# Nanobody design against a flavodoxin-like domain-containing protein

The target was a flavodoxin-like domain-containing protein from Atribacterota.

Target sequence: MRVAFVYLGKDKALQQSTRYMINAFEKSGHTVKAIEIEDVSSPINLRPYDVIFIGASVVSAFGGKISPEVVNFLKGVAGMEGKKTVAYVRPSLFGTDKALRRLMANMESSGAFVTDFQAIKSDRDAQLLLERQLKKG

Starting nanobody (VHH), numbered sequentially along the chain: QVKLQESGGGLVQPGGSLRLSCASSVPVSSFNVMGWYRQAPGKQRELVAGIGRRRGTYYADSVKGRFTISRDDAKNTVFLQMNSLTTEDTAVYYCNAKRLVSGRFVDYWGQGTQVTVSS

This is the structural model for those sequences.
Amino acid sequence: MRVAFVYLGKDKALQQSTRYMINAFEKSGHTVKAIEIEDVSSPINLRPYDVIFIGASVVSAFGGKISPEVVNFLKGVAGMEGKKTVAYVRPSLFGTDKALRRLMANMESSGAFVTDFQAIKSDRDAQLLLERQLKKG
Amino acid sequence: QVKLQESGGGLVQPGGSLRLSCASSVPVSSFNVMGWYRQAPGKQRELVAGIGRRRGTYYADSVKGRFTISRDDAKNTVFLQMNSLTTEDTAVYYCNAKRLVSGRFVDYWGQGTQVTVSS
């Protein structure tokens, strides 16, 4: 598969979890593109990828607000209509479920199909998502 | 107790059509995503079609233009219309639903319905 990971690079915990998952996909023989949102200066087209992972940070203690950079990226991105996608967040103390639902809603508004979702606090949470996404029949 | 029950499978000739139904014991609007998976003998289970909470759809490349997923909230049912069937579509078809519950992913599966496309 050709897999893209789009995430906020300035959140180092999110970056570390993202790199952990990228390494697992590459080790399994997939081609992976890492896209740090800070490096995106113009609209990009994600149509060439088979699966797109979108990572966000919870930026409020309550209410489940997610990184505005991720929301703005999703408003401008092309190639998301009918695309298979996965949502993940670095959680906060509260509001993690609201943040995941908000991220998924923004992804769906871009036209994407969100097939899976996970709050990732540690490598174990990343492993749970990887088991579902790299599962062999 | 969440239960998903598939129906509408059977034997059909190539070029024929079938409509699969997945009845839910709870409102289908309570799920974050629903979909149809299939598994042919000796193959991995694959996602065939999905429908999101906001009714956005996904189709595997092998079925695009031939299959249509839809959701009827009043009937608590998700459908898969399968047209122009080929022998490669022969599989057990499973209904699936996913829900975010108290910070975790919860996955629900039906028991499956056999679809056989035979010349």

All structures and binding effects described here were predicted by computation, not measured.

## The loops facing target Phe113, Phe117 and Asp97

The first variant, N32G, V33Y, G50M and Y58A, greatly underperformed the starting template in silico. In the template's CDR1, Asn32 lay against target Phe117 and Val33 against Phe113. In CDR2, Tyr58 covered target Lys84 and Phe113, which Gly50 only grazed. No reliable complex emerged, so the loss could not be traced to one mutation.

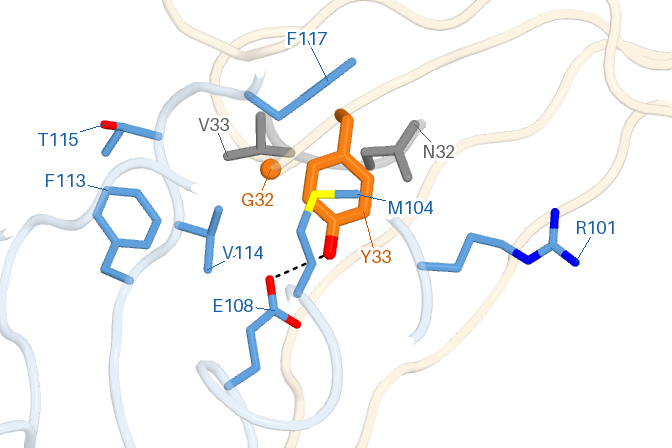
V33Y and N32G near target Phe113 and Phe117, with old side chains in gray, new ones in orange and target residues in blue. The close-ups each come from a single predicted structure, whose polar contacts are dashed; the text goes by what most predictions agree on, which may be fewer bonds.

G103R, in CDR3, was strongly disfavored by the calculation. The backbone of Gly103 had hydrogen-bonded to target Asp97. Although arginine could in principle pair with that acid, the variant could not be placed with confidence. The loop may need glycine's small size or flexibility here.

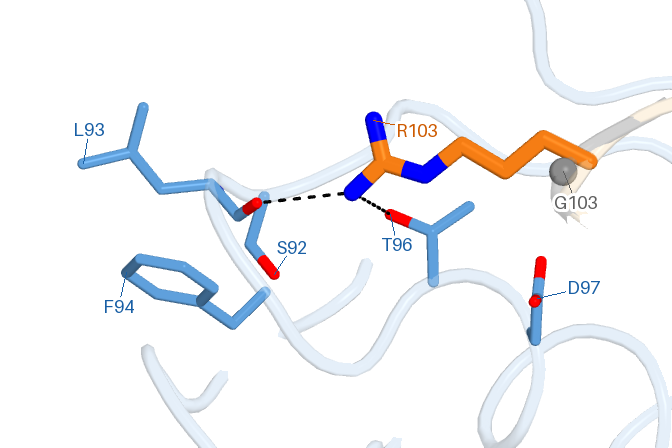
G103R beside target Thr96 and Asp97.

Combining N32R, L100Y and G103E gave a poorer predicted binder. Arg32 left target Phe117 for Met104 and a salt bridge with Glu108, but approached the like-charged Arg101. Binder Leu100 had nestled among target Asp97, Leu100, Arg101 and Phe117. Tyrosine there hydrogen-bonded to Asp97 and reached Met104, but lost target Leu100 and a backbone bond to Arg101. Glu103 pressed against the acidic Asp97 instead of bonding to it. Binder Arg54 and Ser102 also lost backbone hydrogen bonds, so the new contacts apparently cost more than they returned.

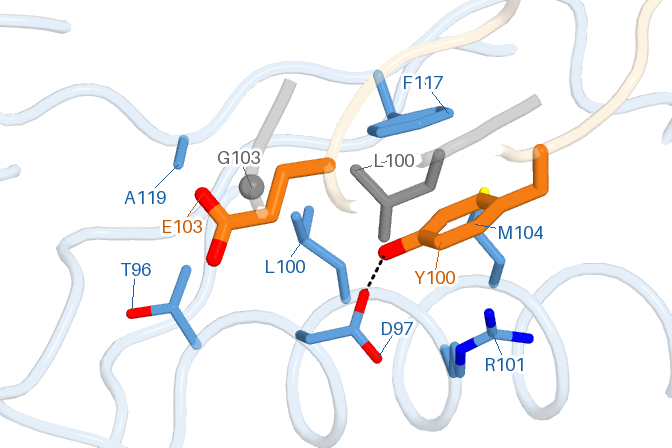
L100Y and G103E among target Asp97, Leu100, Arg101 and Phe117.

With N32Y, V33K, R99P and L100M, the variant underperformed by a wide margin in silico. Binder Asn32, Leu100 and, marginally, Arg99 had all met target Phe117, while Val33 met Phe113. The resulting pose was too uncertain to interpret, though lysine beside an aromatic patch and a backbone-restricting proline were plausible liabilities.

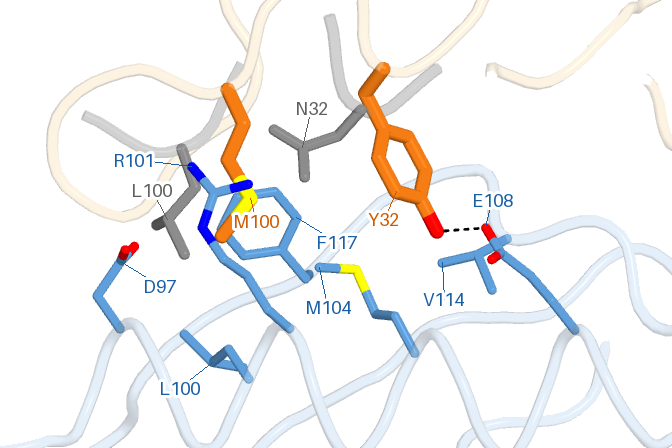
L100M and N32Y near target Arg101, Met104 and Phe117.

## CDR2 and CDR3 between target Glu108 and Ala119

The single CDR2 mutation G56A outperformed the template in silico. Gly56 had only brushed target Phe113, whereas Ala56 rested against the helix residue Glu108 and hydrogen-bonded to it through its backbone. Binder Arg53 gained a backbone bond to the same glutamate. The added methyl group probably steadied a loop shape that cups the carboxylate. This variant became the template.

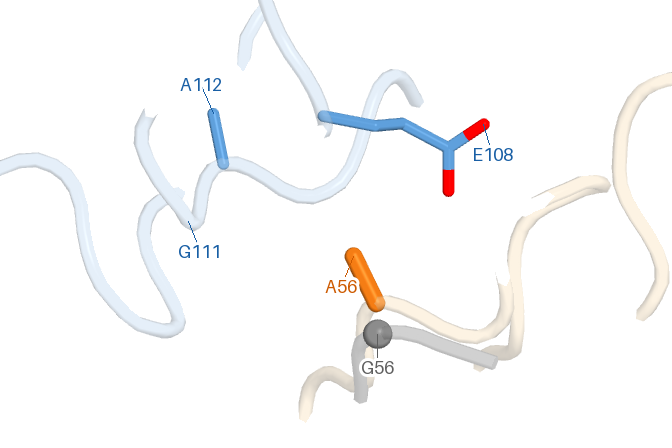
G56A beside target Glu108, Gly111 and Ala112.

Y58P, L100I, G103I and F105Y together made a much poorer predicted binder, with no dependable pose. Proline removed the ring that had covered target Lys84 and Phe113. Isoleucine displaced Gly103, whose backbone now bonded to both Asp97 and the backbone of Ala119. The milder swaps affected binder Leu100 and Phe105, both neighbors of target Phe117, but their effects could not be separated.

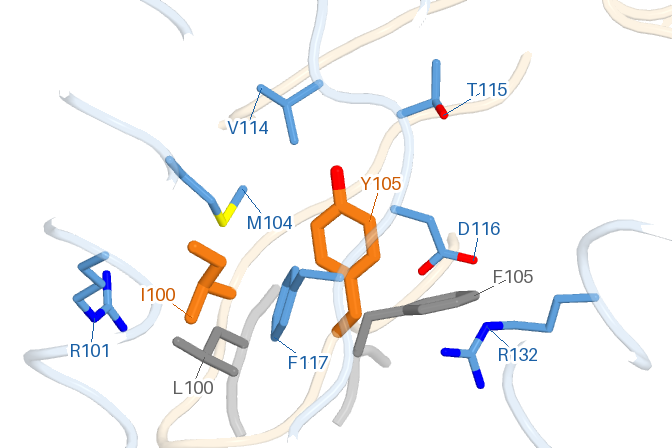
L100I and F105Y near target Arg101, Phe117 and Arg132.

The calculation heavily disfavored G50W, Y58F and G103S. These put a bulky ring where Gly50 had skimmed target Phe113, removed the hydroxyl from Tyr58 beside Lys84, and added a side chain where Gly103 met Asp97 and Ala119. No trustworthy complex was obtained, and either glycine replacement could have been responsible.

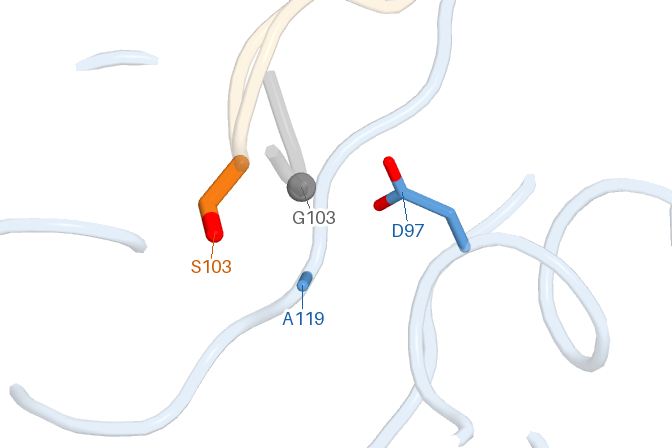
G103S, overlaid on the template's pose, near target Asp97 and Ala119.

On its own, G50N fell far below the template in silico. Gly50 had made almost no contact with target Phe113, yet asparagine left the binding pose unresolved. Lost contacts could not explain this. A side chain here may disturb how the surrounding binder residues settle over Phe113.

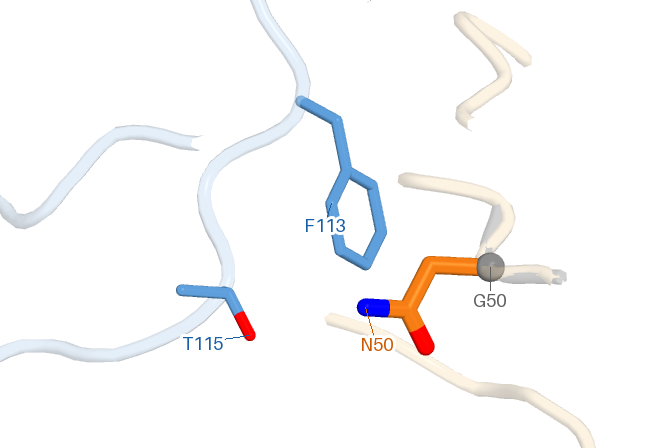
G50N, superimposed on the template's pose, near target Phe113 and Thr115.

R53A, S102G and R104S yielded a better predicted binder. Ala53 and Gly102 kept their predecessors' backbone hydrogen bonds to target Glu108 and Asp97, respectively. Arg104 had only skirted the target, but the shorter Ser104 hydrogen-bonded to Gln118, as did the backbone of Gly103. Binder Phe105 lost contact with Asp116. Smaller residues may have let CDR3 fit the target strand more closely, though no mutation was tested alone. All three were carried forward.

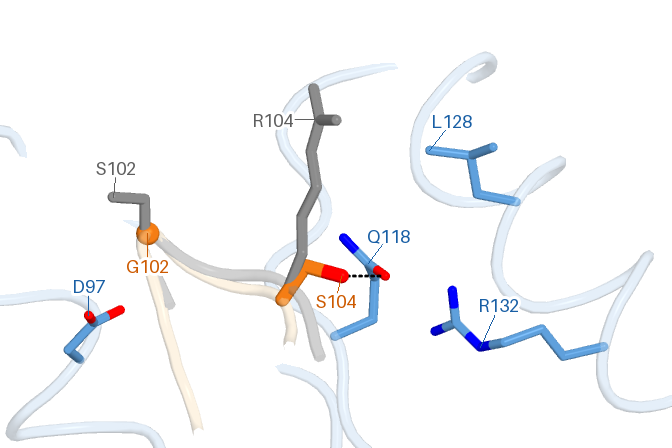
R104S and S102G near target Asp97 and Gln118.

## The Phe113 margin and the Phe117 strand

M34L, in CDR1, was essentially neutral in the calculation. Methionine and leucine both stayed at the fringe of target Phe113. Binder Arg55 gained a backbone bond to Glu108 without an evident benefit, and the template was retained.

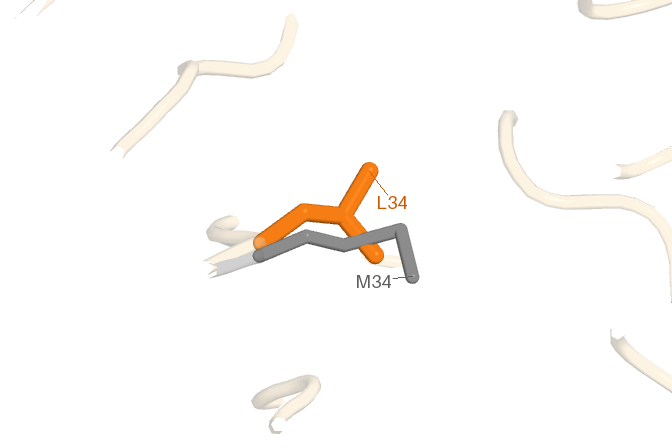
M34L, with no target residue close enough to be shown.

The variant carrying I51N, L100I, G103Y and F105Y was a far poorer predicted binder. Position 51 in CDR2 remained peripheral, Ile100 kept much of leucine's packing, and Tyr105 added a hydrogen bond to target Arg132. Tyr103, however, reached toward Pro91, Ser92 and Thr96, and the backbone bonds to Asp97, Gln118 and Ala119 disappeared. Binder Ala56 also lost its bond to Glu108. Losing these anchors probably outweighed the additions.

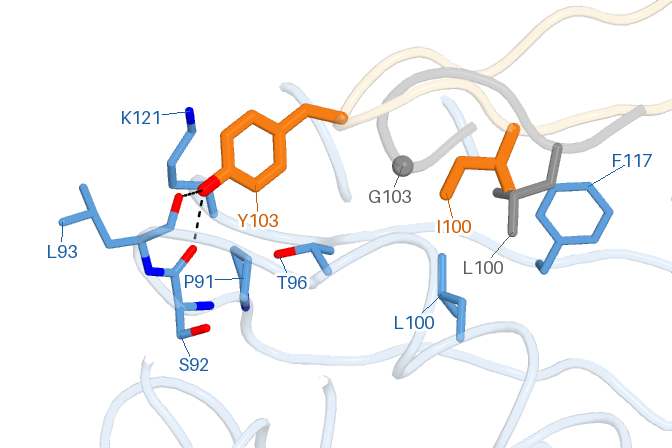
G103Y and L100I near target Pro91, Ser92, Thr96 and Phe117.

N32V, M34L, F105P and D107E were favored by the calculation. Val32 kept asparagine's contact with target Phe117 and added Met104, a nonpolar pairing suited to valine. Pro105 still lay against Phe117 and Arg132, and may have stiffened CDR3. Leu34 remained marginal, and neither acid at CDR3 position 107 touched the target consistently. Binder Val33 and Lys98 engaged Thr115, and the Arg55 backbone bonded to Glu108. The gain belonged to the whole set, which formed the new template.

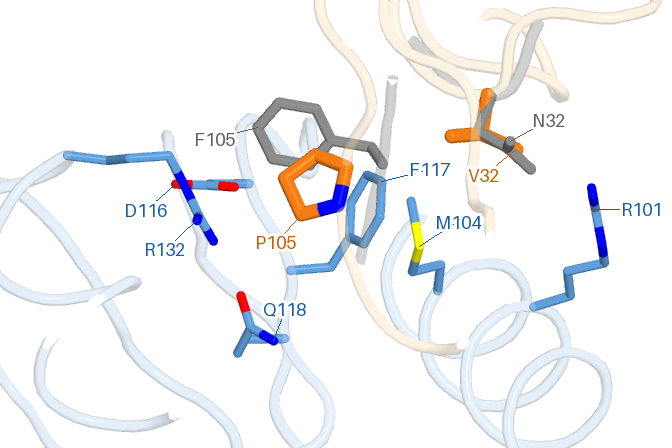
F105P and N32V near target Met104, Phe117 and Arg132.

L34Q left predicted binding about level with the template and was not adopted. Like leucine, glutamine scarcely reached target Phe113, consistent with a position that contributes little directly.

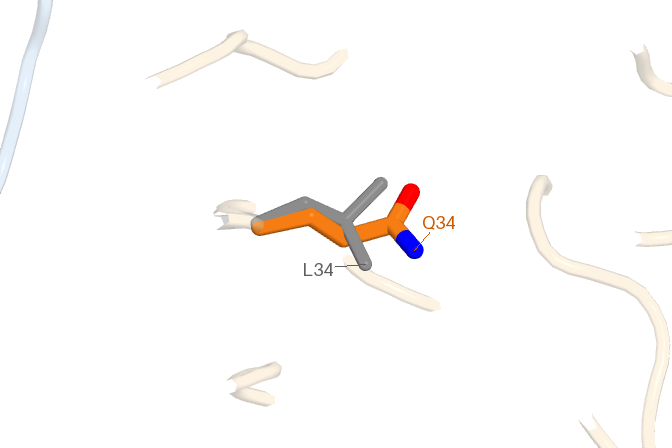
L34Q, with no target residue near enough to appear.

## CDR2 along the Glu108 helix

G50F, R54K, A56R and S104I underperformed sharply in silico. Phe50 made fuller contact with target Phe113 and Thr115. Lys54 kept the backbone bond to Glu108 and traded Ala105 for a hydrogen bond to Ser109. Arg56 formed a salt bridge with Glu81 and bonded to the Glu108 backbone, replacing alanine's close fit. Meanwhile, Ile104 could not hydrogen-bond to Gln118, binder Ala53 lost its bond to Glu108, and Val33 left Thr115 and Phe117. The larger side chains seemed to gain contacts at their neighbors' expense. The template stood.

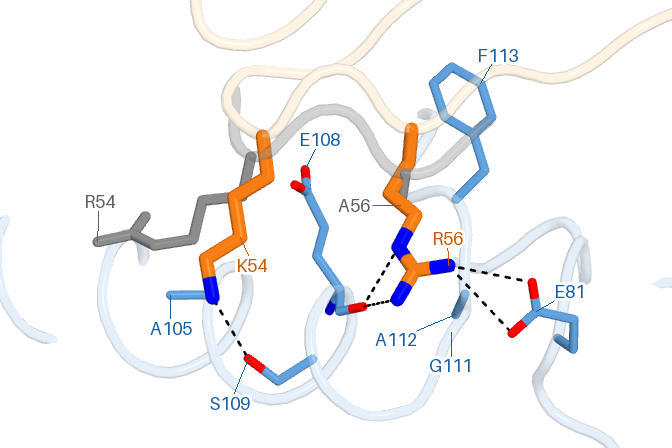
A56R and R54K near target Glu81, Glu108 and Ser109.

G50Q, A53R and R54K were disfavored relative to the template. Gln50 leaned on target Phe113, but Arg53 and Lys54 hardly reached Glu108, and the backbone bonds to it from binder positions 53 through 56 were lost. Val33 also left Phe117. Since arginine at 53 and lysine at 54 had each supported such bonds before, a displaced loop, perhaps caused by Gln50, was a plausible explanation.

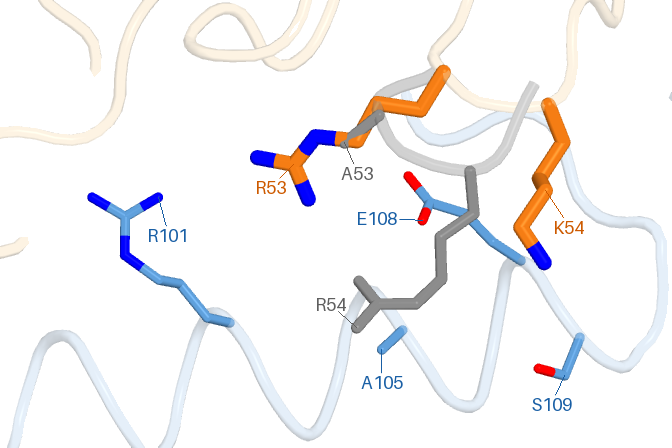
R54K and A53R near target Ala105 and Glu108.

## The overall interface

The best design carried N32V, M34L, R53A, G56A, S102G, R104S, F105P and D107E. It far outperformed the starting nanobody in silico, with a confidently modelled interface.

Final sequence: QVKLQESGGGLVQPGGSLRLSCASSVPVSSFVVLGWYRQAPGKQRELVAGIGARRATYYADSVKGRFTISRDDAKNTVFLQMNSLTTEDTAVYYCNAKRLVGGSPVEYWGQGTQVTVSS

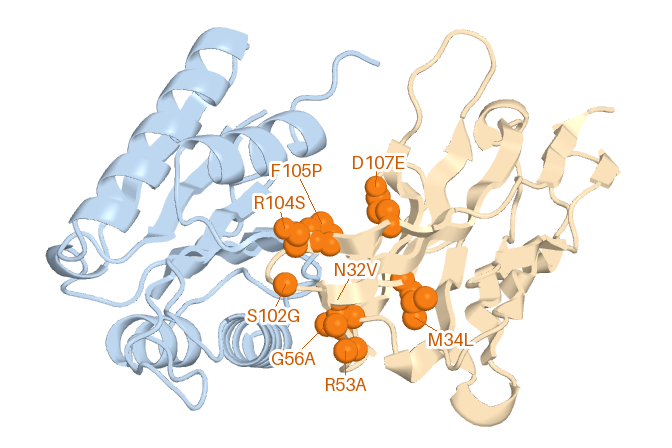
The final complex, with the target in pale blue, the binder in pale orange and side chains that differ from the start as orange spheres.

The predictions favored a binder that grips this target largely through its backbone. CDR2 positions 53 to 56 surrounded target Glu108, with alanine at 56 the one individually demonstrated gain and Arg54 also resting on Ala105. In CDR3, Gly102 and Gly103 held Asp97, Gly103 also met Gln118 and Ala119, and a small polar serine at 104 suited Gln118.

Between these anchors, the calculation favored compact nonpolar side chains: binder Val32, Val33, Leu100 and Pro105 around target Phe117, supported by Lys98, with Val33 and Tyr58 covering Phe113. Binder position 34 tolerated both nonpolar and polar residues.

The clearest predicted liabilities were replacements of binder Gly50 and Gly103. Every variant that changed either was disfavored, including a single mutation at each. Adding bulky or charged side chains also did not pay in the predictions when the backbone hydrogen bonds were lost along the way.